Q: A methionine sits among leucines and isoleucines on one face of a Klebsiella diguanylate cyclase/cyclic diguanylate phosphodiesterase, with a run of aspartates nearby. How does a helical minibinder fit there?

The target sequence: MQALNKGEFRVYYQPIADTMNGEIYGYEALVRWFHPLRGSVPPTEFIPVAEKIGLINQLGEWVLRTACEAAASWSSPLKVSVNVSPVQLMNSSLTDTVVTILRTTGLDPYRLDLEITESDVFNENTRSLEILSQLRELGVQISIDDFGTGYSSLSRLSYFPFDKIKIDRSFVINIPDQKDDLDIVRLIISMGKSLHMRIVAEGVETEEQLESLRKFRL

The starting binder: SRRRRRRRRLKIFIEIVKFFYFRAKRRLPKRAQREIYILLSELLQSFVSRNGADDDEEVKKVLLLLALSL

This is the structural model for those sequences.
């Protein structure tokens, strides 16, 4: 709470581009903590702590509000993606929080995308899926992050109408050289197109990786 | 090891096939489901052929599931 009041947190925005034309269609909101003594504190370090001590709901609300305010101010109606922790997803107030933020910022719900990991949803009960359904009914987009990296039963997640799948970096980093990874990426992209889901690839670093993804019409 | 990595990728591929199978079954009319099942079968057979996994029991079960769903 004190770090939020002192402005030690910032939200940075990473562009999301259409691989075919290079045009930016949205940004992913990434929270950063700049501690006066410790310097930059990585999210992998402070997010688990915030979850354990019960502050993630407050931090997450601040991130959501900050991102929606920024997106509402943009001259183009680009999308904004915000990561949601499993602790936030268990919070029965999350839907009401999102409604209030969208109403007060004026952001079109279709411009807001909430990203969750497959592990987060798999480890949760049906309440999390109900909250996701409520959010999607508002017009908010729901994405699965880190797709394919979970421990088990992706088929359980097939019930929920996800709008976007993010192909994990671990499958992208070695294409086209690793044929197994290429086959996995091809499967995801082919099926996403057939089922009218948006597919985003994480960690594209080389032109060869990008060209491989373009062949699948990502 | 390479063998362990290949087994992990096969498992991941099968799980993704099952995810899309069930999503199509719940979301699409039966005519559109058929197109999905054909494509899933083709992609799975190609992957299995490349990796020499034709005899894997889970692969056999998923291929049978797809065939019966057509």
């Amino acid at each position: 709470m004190q770090a939020l009041n002192k402005g030690e947190f910032r939200v940075y925005y990473q562009p999301i581009a259409d691989t075919m034309n290079g045009e930016i269609y949205g940004y992913e909101a990434l929270v950063r903590w700049f501690h006066p003594l410790r310097g930059s504190v990585p999210p992998t370090e402070f997010i688990p702590v915030a979850e354990k001590i019960g502050l993630i709901n407050q931090l997450g609300e601040w991130v959501l509000r900050t991102a929606c305010e920024a997106a509402a101010s943009w001259s183009s109606p680009l999308k904004v993606s915000v990561n949601v922790s499993p602790v936030q997803l268990m919070n029965s107030s999350l839907t009401d929080t999102v409604v209030t933020i969208l109403r007060t910022t004026g952001l079109d719900p279709y411009r807001l995308d909430l990203e969750i990991t497959e592990s987060d949803v798999f480890n949760e009960n049906t309440r999390s899926l109900e909250i996701l359904s409520q959010l999607r009914e508002l017009g908010v987009q729901i994405s699965i992050d880190d797709f394919g990296t979970g421990y088990s039963s992706l088929s359980r997640l097939s019930y929920f109408p996800f709008d976007k799948i993010k192909i994990d970096r671990s499958f992208v980093i070695n294409i086209p050289d690793q044929k197994d990874d290429l086959d996995i990426v091809r499967l995801i992209i082919s099926m996403g197109k057939s089922l009218h889901m948006r597919i985003v690839a994480e960690g594209v670093e080389t032109e060869e990786q990008l060209e491989s993804l373009r062949k699948f019409r990502l | 090891s390479r063998r362990r990595r290949r087994r992990r990728r096969l498992k991941i591929f099968i799980e993704i096939v099952k995810f899309f199978y069930f999503r199509a079954k719940r979301r699409l009319p039966k005519r559109a489901q058929r197109e999905i099942y054909i494509l899933l079968s083709e992609l799975l057979q190609s992957f299995v052929s490349r990796n020499g996994a034709d005899d894997d029991e889970e692969v056999k079960k998923v291929l049978l599931l797809l065939a019966l769903s057509l």

A: Its first helix lies along that greasy surface, and its second covers Leu187 and Met191. The binder has 70 residues, so all higher numbers belong to the target. Every structure and outcome here is computed, and none is measured.

Q: What does Arg5→Ile + Arg50→Glu do?

A: The predicted effect is neutral, so the starting design remains the baseline. In the first helix, position 5 loses Gln178 and its salt bridge to Asp181. In the second, Glu50 pairs with Lys179 but sits near the like-charged Asp183. Arginine had the reverse problem, pairing with Asp183 beside Arg186, so one electrostatic compromise may simply replace another.

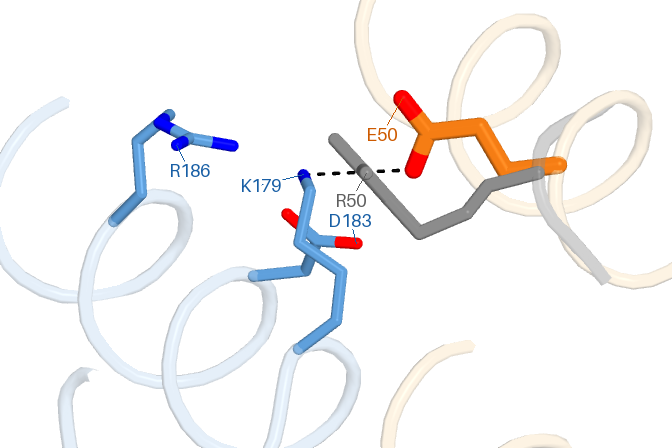
Arg50→Glu near Lys179, Asp183 and Arg186, with the old side chain gray, the new one orange and target residues blue. Dashes in these pictures mark polar contacts in a single prediction; only those that persist from model to model count as bonds in the text.

Q: And Arg5→Phe + Leu39→Glu?

A: This candidate has a positive predicted effect and becomes the baseline. Phe5 rests against Gln178, without the salt bridge. Glu39, in the second helix, keeps leucine's contact with Met191 and adds a hydrogen bond to Ser190. A carbon stem with a polar tip plausibly suits this border of the greasy patch, though either change could be responsible.

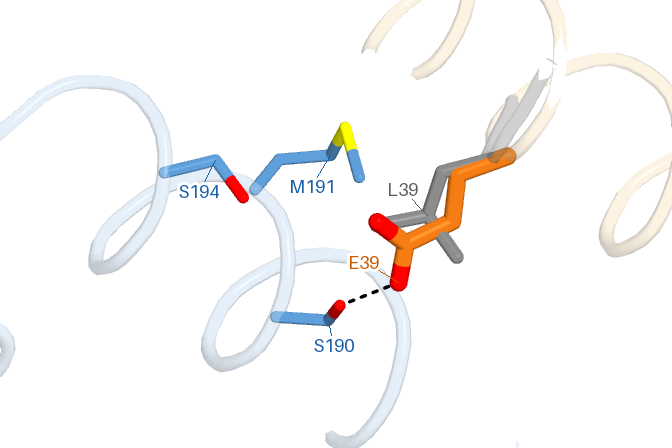
Leu39→Glu beside Ser190, Met191 and Ser194.

Q: What about Arg9→Lys + Ile12→Thr + Arg27→Phe, all in the first helix?

A: The effect is predicted to be neutral, and the baseline stands. Lys9 keeps the Asp181 salt bridge but loses Phe171 and Ile184, while Thr12 retains isoleucine's partners. Phe27 meets Pro161 and removes a positive charge near Arg136. Gains and losses may cancel.

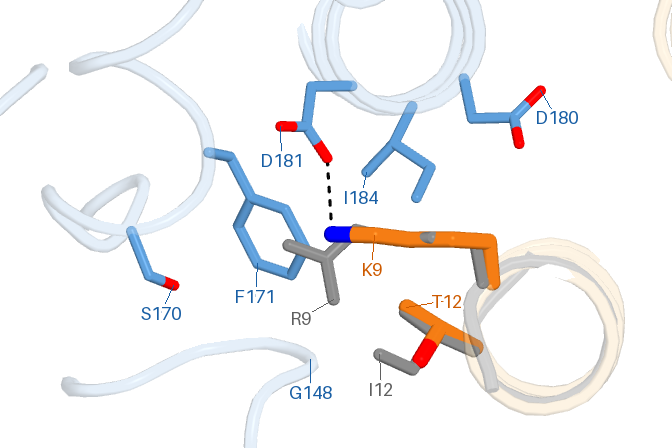
Arg9→Lys + Ile12→Thr near Gly148, Phe171, Asp180, Asp181 and Ile184.

Q: How does Leu28→Gly + Ile36→Pro fare?

A: The predicted effect is strongly negative, and the pair is dropped. Leu28, in the connecting loop, touched Leu195, and Ile36 lay against Met191 and Ser194. The candidate cannot be placed reliably on the target. Glycine loosens loops and proline disrupts helices, so the binder's own shape may suffer.

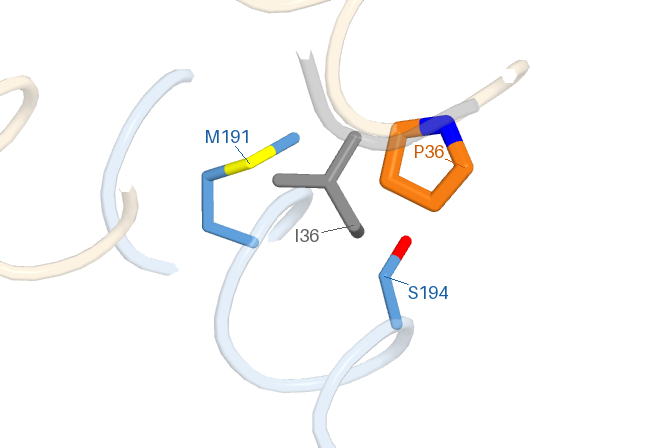
Ile36→Pro, overlaid on the baseline's pose, beside Met191 and Ser194.

Q: What happens with Phe13→His + Arg23→Trp + Arg50→Lys?

A: A neutral predicted effect leaves the baseline in place. His13 keeps Asp183 and Leu187 but loses Ile184, and Lys50 preserves the Asp183 salt bridge. Late in the first helix, Trp23 gives up arginine's hydrogen bonds to the target backbone and lies against Phe162, Leu195 and Met197. Nonpolar contact may compensate for those bonds.

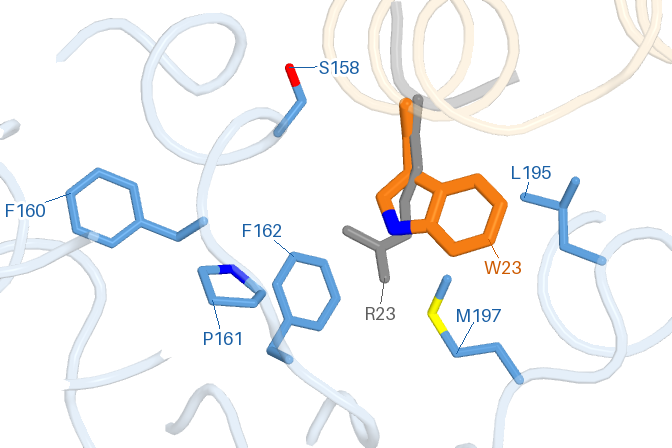
Arg23→Trp among Ser158, Phe160, Phe162, Leu195 and Met197.

Q: And Glu39→Tyr + Leu43→Phe + Arg50→Phe?

A: These have a large negative predicted effect and are discarded. The original second-helix residues supplied a hydrogen bond to Ser190, contact with Leu187 and a salt bridge to Asp183. No trustworthy binding arrangement emerges with the aromatic rings. Crowding or lost polar partners could explain it, but no single change can be blamed.

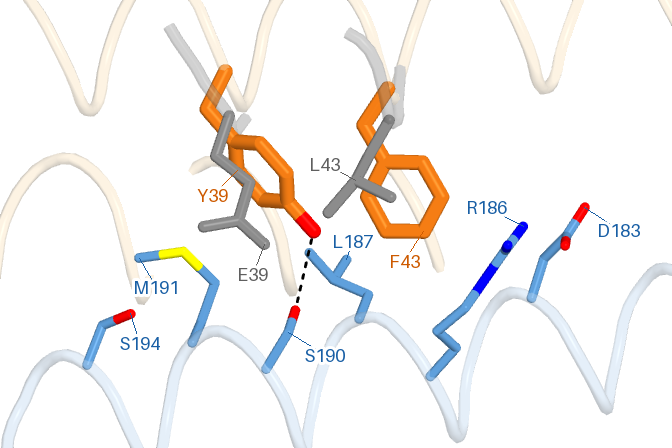
Leu43→Phe + Glu39→Tyr near Arg186, Leu187, Ser190 and Met191.

Q: What does Arg27→Phe + Ser49→Arg bring?

A: The predicted effect is positive, and both join the baseline. Phe27 replaces a charge near Arg136 with a ring against Tyr159. Position 49, in the second helix, has no lasting target contact either way. That points toward Phe27, although it has not been tried alone and its earlier combination was neutral.

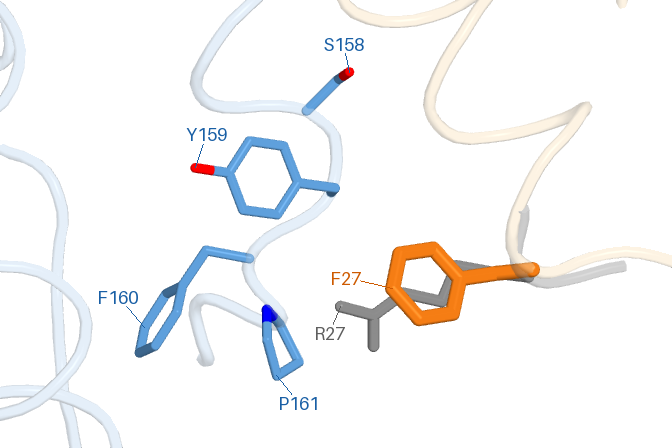
Arg27→Phe beside Ser158, Tyr159, Phe160 and Pro161.

Q: What about Arg9→Gln + Phe20→His?

A: The baseline stays, because the predicted effect is sharply negative. Gln9 reduces the Asp181 salt bridge to a hydrogen bond and loses Phe171 and Ile184. Phe20, midway along the first helix, reached Ile165, Ile188, Met191 and Leu195. Histidine meets Leu187 but misses both isoleucines, and its smaller, polar ring probably suits this oily pocket poorly.

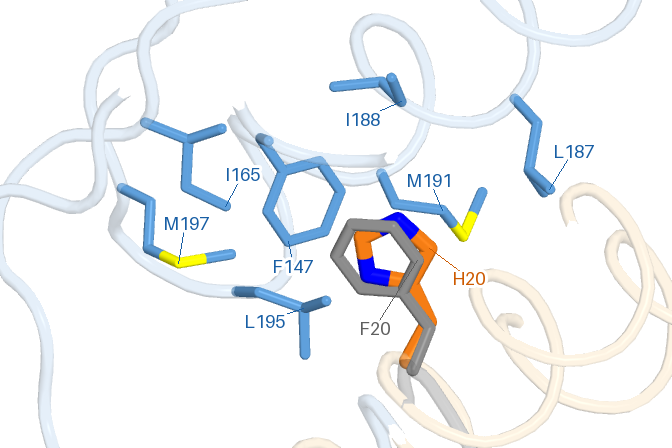
Phe20→His among Ile165, Leu187, Ile188, Met191 and Leu195.

Q: And Phe19→Gln + Phe20→Met?

A: The predicted effect is heavily negative, so neither is kept. Phe19 covered Phe147, Leu154, Leu157 and Ser158. Glutamine loses the last two, while hydrogen bonding to Glu118 and Ser152. Met20 touches Leu187 and Met191 but misses Ile165, Ile188 and Leu195. The new bonds apparently cannot repay the lost packing.

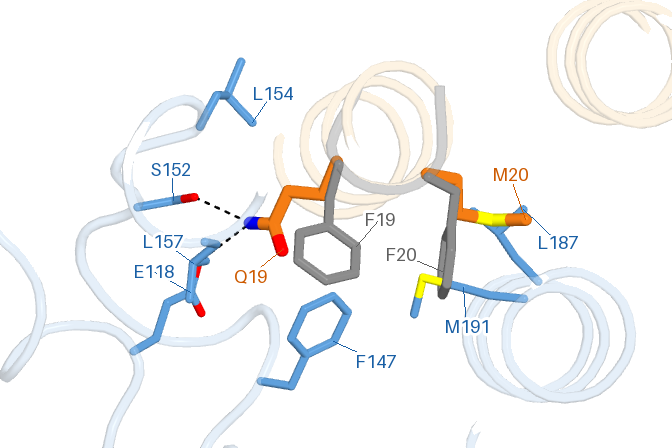
Phe19→Gln + Phe20→Met near Glu118, Phe147, Ser152, Leu154, Leu187 and Met191.

Q: How about Lys11→Ile + Phe19→Lys + Arg26→Met?

A: This first-helix candidate is set aside with a negative predicted effect. Position 11 only grazed Tyr151 and now has no stable partner. Lys19 forms a salt bridge with Glu118 and keeps Phe147, but leaves Leu154, Leu157 and Ser158. Met26 still touches Tyr159 without the hydrogen bond to its backbone. Uncovering the leucines is a likely cost.

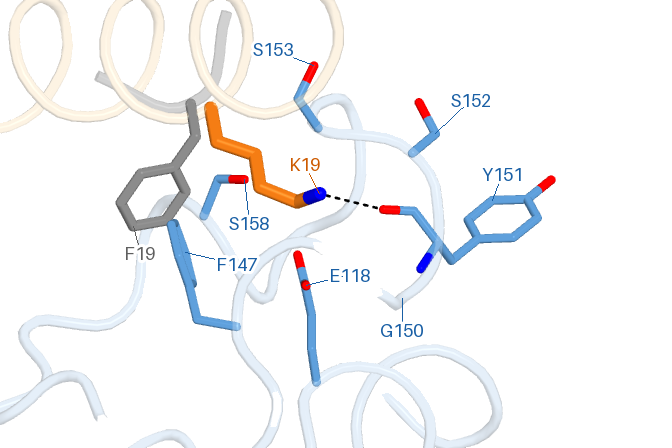
Phe19→Lys near Glu118, Phe147 and Ser158.

Q: What comes of Arg23→Gln + Leu43→Phe + Asn51→Thr?

A: Here the predicted effect is positive, giving a new baseline. Gln23 hydrogen bonds to the backbone of Ser158 and Phe160, where arginine bound Phe160 and Phe162. Phe43 extends leucine's contact with Leu187 to Arg186, Ser190 and Met191, while Thr51 gives up a hydrogen bond to Asp180. Broader packing may help, though the credit cannot be divided. Phe43 evidently can fit, despite its earlier showing alongside Tyr39 and Phe50.

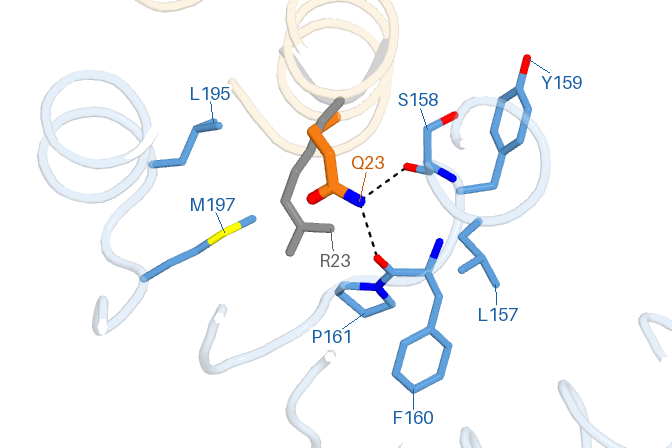
Arg23→Gln beside Ser158, Phe160 and Met197.

Q: And Glu15→Asn + Phe43→Met?

A: Their predicted effect is neutral, and they are not adopted. In the first helix, Asn15 loses hydrogen bonds to Ser153 and the Leu154 backbone. Met43 holds Arg186 and Leu187 but releases Ser190 and Met191. Binder Val17 regains contact with Leu187, but the contacts do not clearly explain why the losses cost so little.

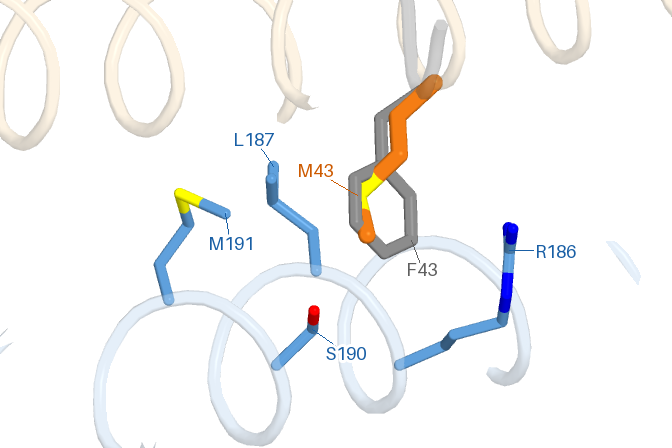
Phe43→Met near Arg186, Leu187, Ser190 and Met191.

Q: What does Phe5→Ile + Arg50→Lys do?

A: A negative effect is predicted, so the baseline holds. Ile5 loses Gln178. Arg50 now bridges Asp180 and Asp183 and hydrogen bonds to the Lys179 backbone, whereas lysine keeps only Asp183 and sits near Arg186. Both changes appeared in neutral candidates before. Arginine's branched tip has more partners in this baseline, which may make it costlier to replace.

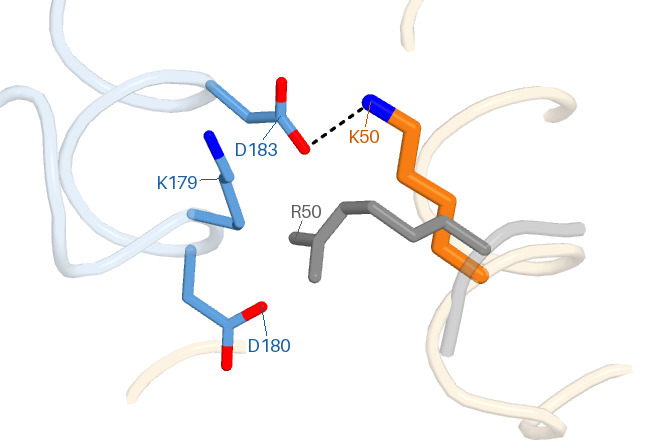
Arg50→Lys beside Lys179, Asp180 and Asp183.

Q: What about Phe5→Tyr + Phe43→Met + Asp54→Gly?

A: The predicted effect comes out neutral, with nothing carried forward. Tyr5 keeps Gln178 and adds a hydrogen bond to Asp181. Met43 loses Met191, and loop position 54 stays clear of the target. Methionine again seems an adequate nonpolar substitute at 43.

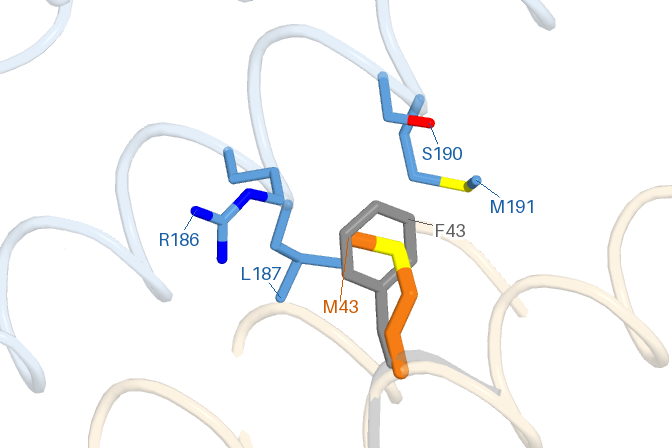
Phe43→Met against Arg186, Leu187 and Ser190, with Met191 nearby.

Q: And Phe19→Ile + Ala24→Trp + Leu28→Val?

A: The predicted effect is large and negative, and the baseline is retained. Ile19 loses Ser158 and Phe162, and Val28 only brushes Leu195. Trp24, in the first helix, reaches Met191, Ser194 and Leu195, which alanine scarcely approached, while Glu39 loses its hydrogen bond to Ser194. The bulky ring may disturb its neighbours, or the shorter side chains may leave gaps.

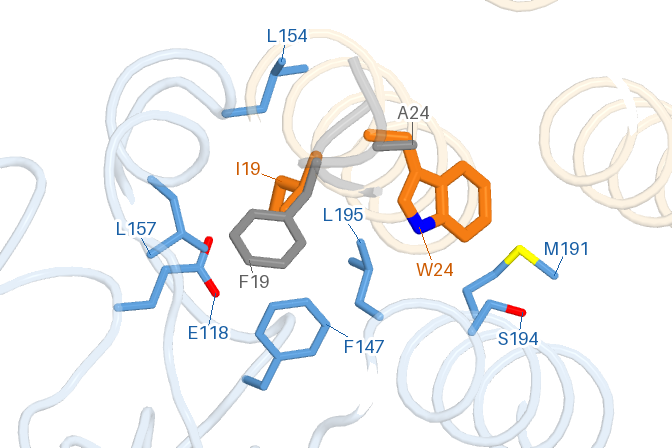
Phe19→Ile + Ala24→Trp near Phe147, Leu154, Leu157, Met191, Ser194 and Leu195.

Q: Which design comes out best?

A: The one carrying Arg5→Phe + Arg23→Gln + Arg27→Phe + Leu39→Glu + Leu43→Phe + Ser49→Arg + Asn51→Thr. It is predicted to bind far better than the start, with a confidently modelled interface.

Its sequence: SRRRFRRRRLKIFIEIVKFFYFQAKRFLPKRAQREIYIELSEFLQSFVRRTGADDDEEVKKVLLLLALSL

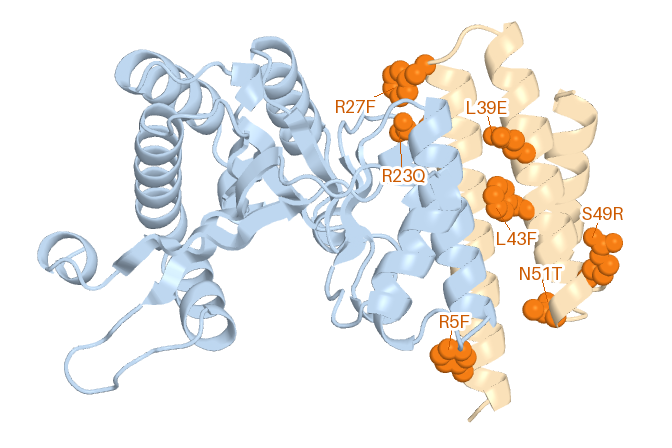
The final complex, with the target pale blue, the binder pale orange and side chains that differ from the start as orange spheres.

Q: What does this target want from a binder?

A: The predictions favor a nonpolar core on the first helix. Phe19 covers Phe147, Leu154 and Leu157, and Phe20 reaches Ile165, Ile188, Met191 and Leu195, with support from Ile12, Phe13 and Ile16. Every candidate replacing Phe19 or Phe20 fares worse, though always alongside other changes.

Around that core, they favor aromatic rings at 5 and 27, glutamine at 23 to bond with the target backbone, glutamate at 39 near Ser190 and Ser194, and phenylalanine or methionine at 43 over Leu187. Arginines at 9 and 50 suit the aspartates. They disfavor polar or smaller residues at 19 and 20, shrinking Leu28 while adding proline at 36 or tryptophan at 24, and making 39, 43 and 50 all aromatic at once.